Design review of an antibody Fv against NusB

The starting design was an antibody Fv modelled against a largely helical surface of NusB, a transcription antitermination protein from Neisseriaceae.

Target sequence: MKTPRRRAREFAVQALYQAALNQAGAPETAKNIRESQDFAKADDALFTALFFGAANKQSEYMQIIRPLLDRDEKDVNPVERAVLLMACHELSAMPETPYPVIINEAIEVTKTFGGTDSHKFINGILDKLAAQLRPNDPKRS

Starting design: VH: QITLKESGPTLVKPTQTLTLTCTVSGFSEYINMDHWIRQPPGKALEWLGVIDDGGWKDYNAAFMSRLTITKDNSKNQVVLTMNNMDPVDTATYYCARSQLLQNRFDYWGQGTLVTVSS VL: DIQMTQSPSSLSASVGDRVTITCKASQDIDDEVAWYQQKPGKAPKLLIYDADDRYTGVPDRFSGSGYGTDFTFTISSLQPEDIATYFCQQTKEQPATFGQGTKLEIK

Binder residues are marked HC (heavy chain) or LC (light chain) and numbered sequentially along each chain; unmarked residues belong to NusB. All structures, and all gains, losses and ties described here, were computed rather than measured.

The heavy chain supplied most of the packing. HC Leu101 lay against Gln14, Tyr17, Val79 and Phe113, HC Trp56 rested on Asn77 and Pro78, and HC Asp52 hydrogen-bonded to Tyr17. The light chain was more polar, with LC Glu32, LC Asp50 and LC Asp53 forming salt bridges to Lys2, Arg7 and Lys41, respectively. Each candidate was compared with the parent sequence, meaning the best design up to that point.

1. HC Gly54→Leu, in CDR-H2, was predicted to weaken binding. The glycine had only grazed Leu21, whereas leucine packed against Tyr17, Leu21 and Pro78. Tyr17 also gained contact with HC Ile31 but lost it with HC Leu101, so the added bulk may have disturbed more useful packing nearby. Glycine stayed.

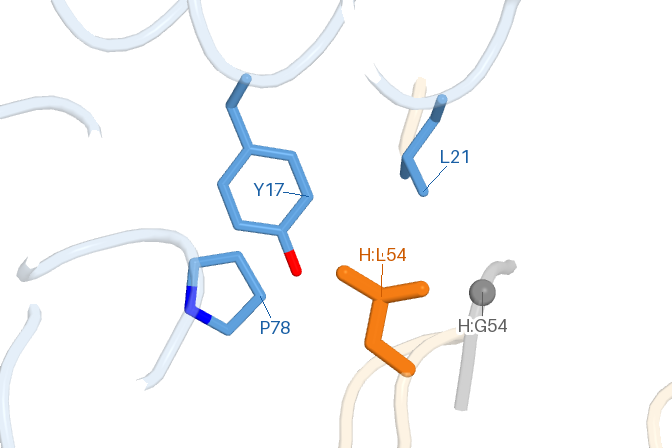
HC Gly54→Leu is shown with the old residue in gray, the new side chain in orange, and target Tyr17, Leu21 and Pro78 in blue. Dashes in these pictures mark polar contacts in a single prediction; the text counts only contacts that most of the models share.

2. HC Leu100→Ser, in CDR-H3, ranked better and entered the parent sequence. Leucine's packing against Tyr17 and Gln18 gave way to a hydrogen bond with Gln18 and another from the serine's backbone to Gln14. Elsewhere, HC Ile31 reached Tyr17, HC Trp56 reached Gly114 and HC Asp58 hydrogen-bonded to Thr116, although HC Arg104 lost its salt bridge to Asp38. A smaller residue may have let the heavy chain settle more closely.

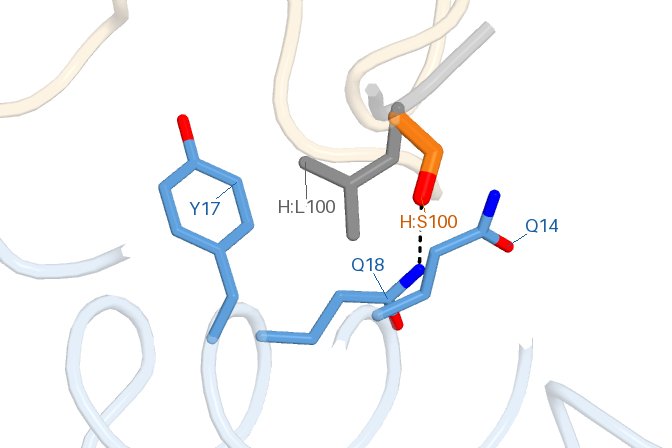
HC Leu100→Ser is shown with target Gln14, Tyr17 and Gln18.

3. LC Asp53→Met, in CDR-L2, left computed binding about the same. Aspartate had paired with Lys41 while sitting near the like-charged Asp38; methionine instead lay against Gln37. Losing an attraction and a repulsion together may have balanced out. The mutation was not kept.

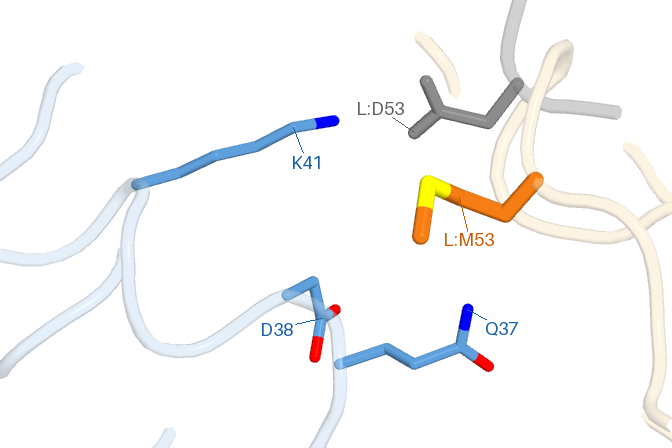
LC Asp53→Met is shown with target Gln37, Asp38 and Lys41.

4. LC Pro95→Ser, in CDR-L3, ranked level with the parent sequence and was not adopted. Proline had only brushed Thr116, and serine made no lasting target contact. HC Trp56 lost its contact with Gly114 at no evident cost.

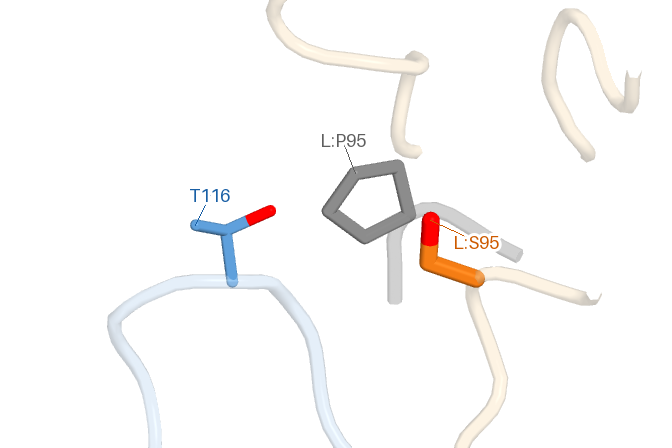
LC Pro95→Ser is shown with target Thr116.

5. LC Glu32→Arg, in CDR-L1, was strongly disfavored by the calculation. Glutamate had formed a salt bridge with Lys2 while lying near Glu10. Arginine reversed this, pairing with Glu10 but placing positive charge beside Lys2. HC Asp58 also lost its hold on Gly115 and Thr116, and HC Ser100 its bond to Gln14. Complementing Lys2 appeared to matter more here than complementing Glu10, and glutamate remained.

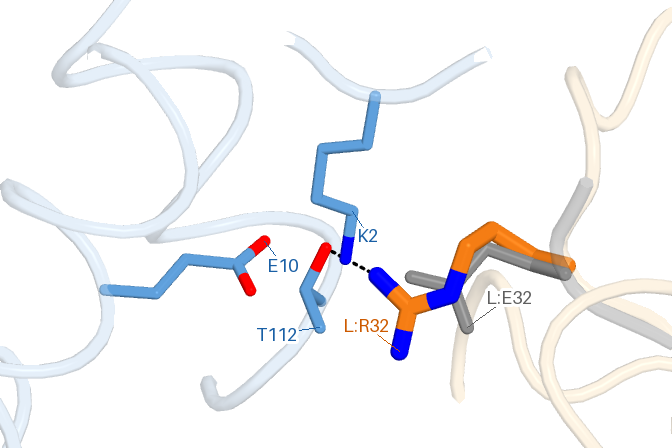
LC Glu32→Arg is shown with target Lys2, Glu10 and Thr112.

6. With HC Leu101→Phe, in CDR-H3, the modelled interface deteriorated. Phenylalanine met the same partners as leucine: Gln14, Tyr17, Val79 and Phe113. However, HC Ser100 lost its hydrogen bonds to Gln14 and Gln18, and HC Ile31 left Leu21. The larger, rigid ring probably fitted only at its neighbors' expense, and leucine was retained.

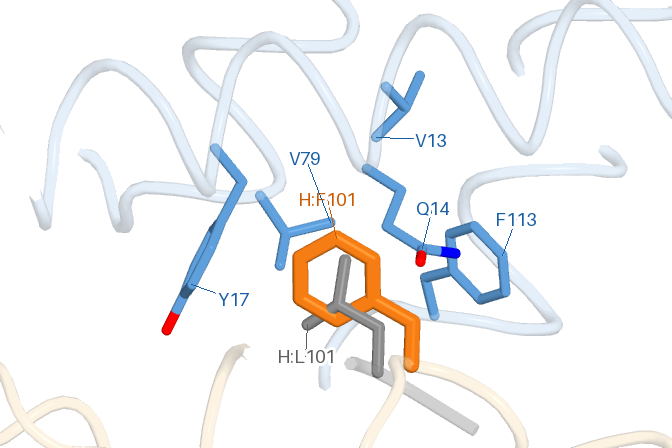
HC Leu101→Phe is shown with target Val13, Gln14, Tyr17, Val79 and Phe113.

7. LC Thr56→Leu, in CDR-L2, made no appreciable difference to predicted binding. Both side chains merely skimmed Gln37, so the extra hydrophobic surface apparently found little to cover. The parent sequence was unchanged.

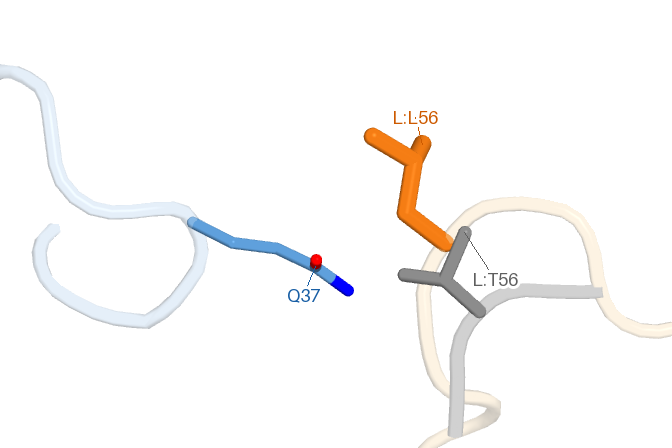
LC Thr56→Leu is shown with target Gln37.

8. LC Lys92→Glu, in CDR-L3, was neutral in the calculation and was not carried forward. Lysine had paired with Glu108 but lay close to Arg6. Glutamate exchanged that repulsion for one with Glu108, losing the salt bridge, and its backbone hydrogen-bonded to that of Thr112. With opposite target charges nearby, neither sign seemed to have an advantage.

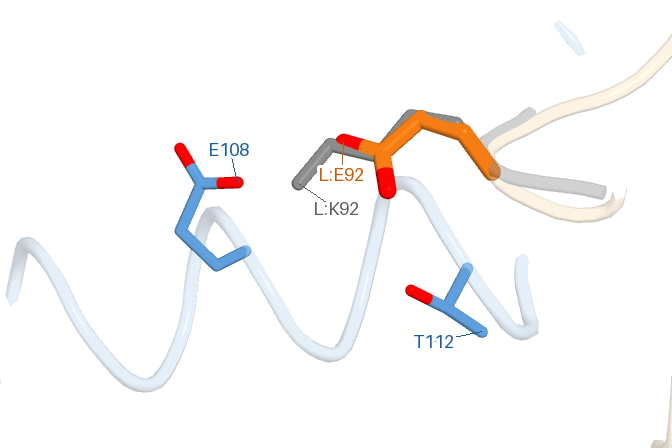
LC Lys92→Glu is shown with target Glu108 and Thr112.

9. HC Trp56→Tyr, in CDR-H2, ranked worse. Tryptophan had spanned Asn77, Pro78, Gly114 and Gly115, whereas tyrosine packed only against Asn77 and hydrogen-bonded to the Gly115 backbone. Although HC Arg104 regained its salt bridge to Asp38, these polar gains apparently could not replace the broad indole surface. Tryptophan stayed.

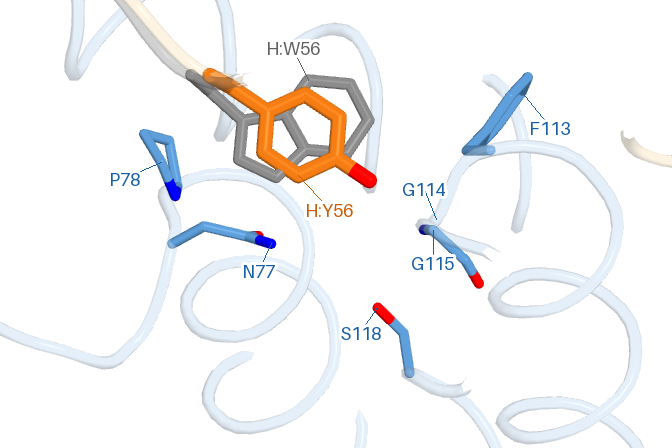
HC Trp56→Tyr is shown with target Asn77, Pro78, Phe113, Gly114, Gly115 and Ser118.

10. LC Gln94→Lys, in CDR-L3, was predicted to strengthen binding greatly, and this candidate became the parent sequence. Glutamine had made only glancing contact with Lys111 and the loop from Gly114 to Thr116. Lysine hydrogen-bonded to the Gly114 backbone, plausibly because its long side chain could bring a charged donor to the carbonyl oxygen. The gain came even though HC Ser100 lost its bonds to Gln14 and Gln18.

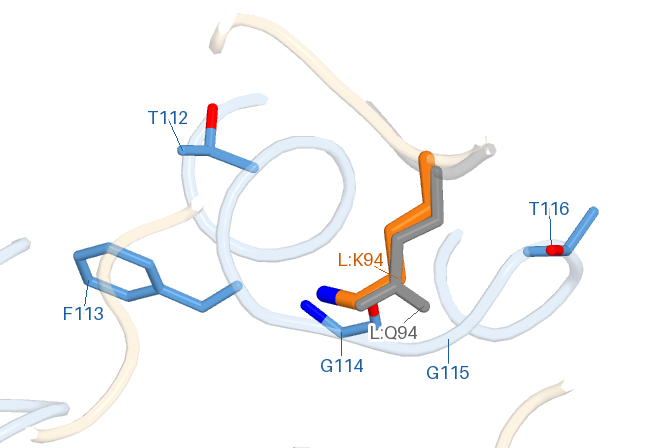
LC Gln94→Lys is shown with target residues Thr112 through Thr116.

11. After LC Glu32→Asp, computed binding held steady. The shorter acid preserved the Lys2 salt bridge and no longer sat close to Glu10. Together with the arginine result, this suggested that charge mattered more than length here. The parent sequence kept glutamate.

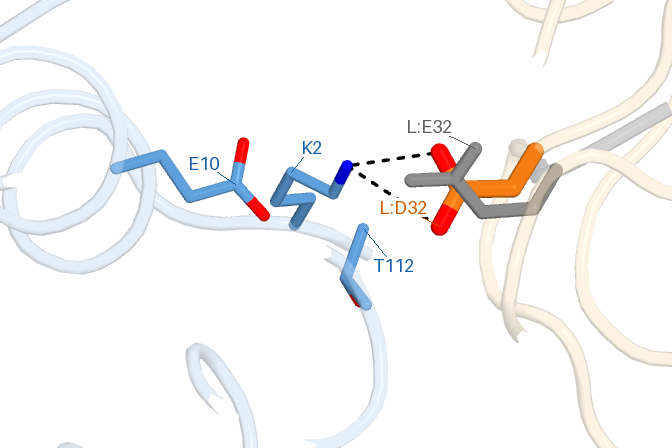
LC Glu32→Asp is shown with target Lys2, Glu10 and Thr112.

12. With HC Gln102→Arg, in CDR-H3, the modelled interface improved, and the mutation was kept. Glutamine had scarcely reached Gln14; arginine formed a salt bridge with Glu10 and lay along Thr112 and Phe113. In addition, the HC Leu101 backbone bonded to Gln14, LC Asp31 paired with Lys2, and LC Glu93 met Lys111. These gains seemed to outweigh arginine's proximity to Lys2 and the lost bond from HC Asn103 to the Thr112 backbone.

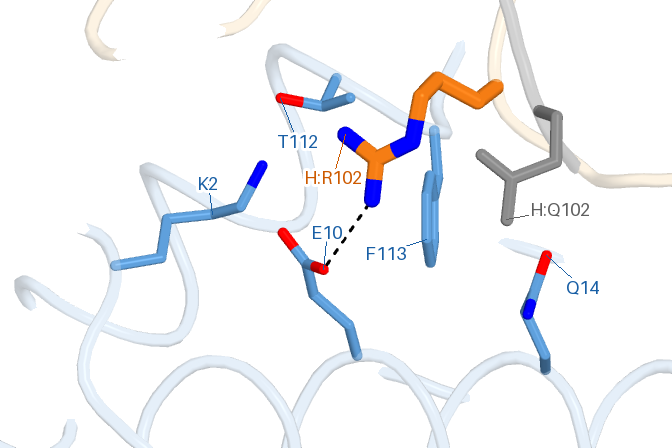
HC Gln102→Arg is shown with target Lys2, Glu10, Gln14, Thr112 and Phe113.

13. LC Lys94→Leu sent computed binding sharply down and was rejected. Lysine had bonded to the Gly114 backbone and rested against Gly115, while leucine, with no side-chain donor, only brushed the loop. Among other shifts, HC Asp58 left Gly115, HC Trp56 exchanged Val79 for Gly115, and LC Asp30 came near the like-charged Glu108. The result supported the inference that lysine anchored this loop.

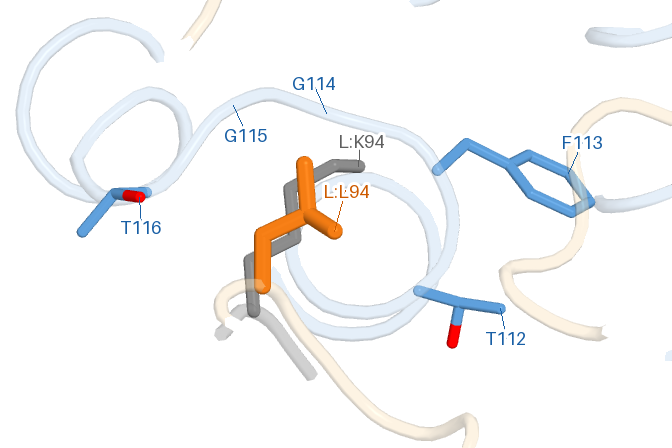
LC Lys94→Leu is shown with target residues Thr112 through Thr116.

14. LC Glu93→Gln, in CDR-L3, ranked about the same and was not adopted. Glutamate had packed against Lys111 without a salt bridge, and glutamine touched Lys111 and Thr112 only lightly. Neither the charge nor that packing appeared important.

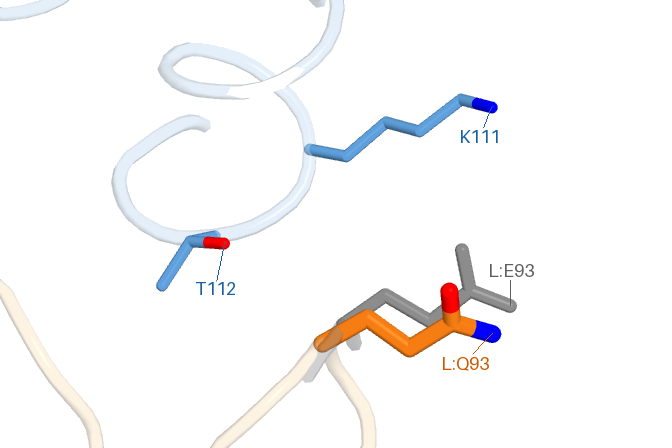
LC Glu93→Gln is shown with target Lys111 and Thr112.

15. HC Ser100→Asn was disfavored by the calculation. Serine by now had little contact with Gln14, and asparagine restored the backbone hydrogen bond to it. Other contacts formed too, including HC Ile31 with Leu21, but HC Trp56 lost Pro78 and Val79, and HC Tyr30 lost Asn32. Since leucine had also ranked below serine, small size was a likelier advantage than hydrogen bonding. Serine remained.

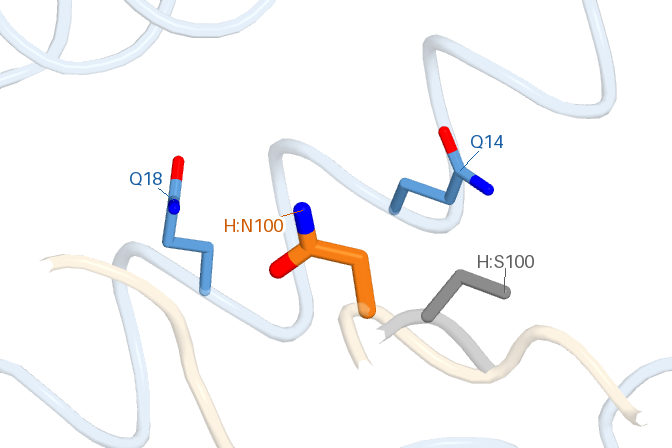
HC Ser100→Asn is shown with target Gln14 and Gln18.

The best design was candidate 12, which combined HC Leu100→Ser, LC Gln94→Lys and HC Gln102→Arg. It ranked far better than the starting design, and its interface was predicted with confidence.

Final design: VH: QITLKESGPTLVKPTQTLTLTCTVSGFSEYINMDHWIRQPPGKALEWLGVIDDGGWKDYNAAFMSRLTITKDNSKNQVVLTMNNMDPVDTATYYCARSQSLRNRFDYWGQGTLVTVSS VL: DIQMTQSPSSLSASVGDRVTITCKASQDIDDEVAWYQQKPGKAPKLLIYDADDRYTGVPDRFSGSGYGTDFTFTISSLQPEDIATYFCQQTKEKPATFGQGTKLEIK

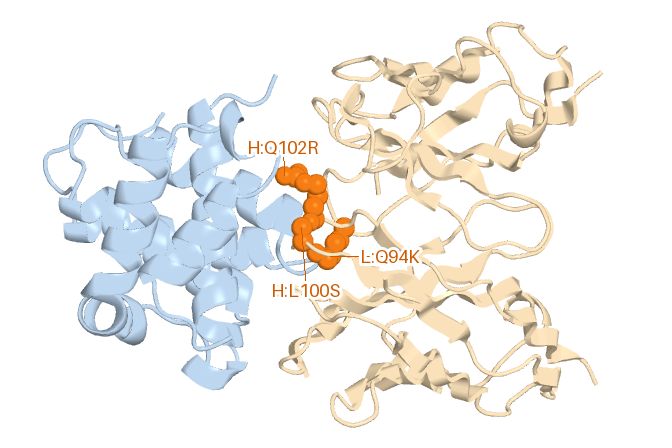
The final complex is shown with NusB in pale blue, the Fv in pale orange, and the side chains of HC Ser100, HC Arg102 and LC Lys94 as orange spheres.

Against this surface, the predictions favored leucine at HC 101, among Tyr17, Val79 and Phe113, a small residue at HC 100, and tryptophan at HC 56, spanning Pro78 and the Gly114 loop. Around that packing, they favored lysine at LC 94 for the Gly114 backbone, arginine at HC 102 for Glu10, and either acid at LC 32 for Lys2. LC positions 53, 56, 92, 93 and 95 each tolerated the one mutation tried. The changes most to avoid, by these predictions, were arginine at LC 32 and leucine at LC 94, followed by added bulk at HC 54, 100 or 101 and a smaller ring at HC 56.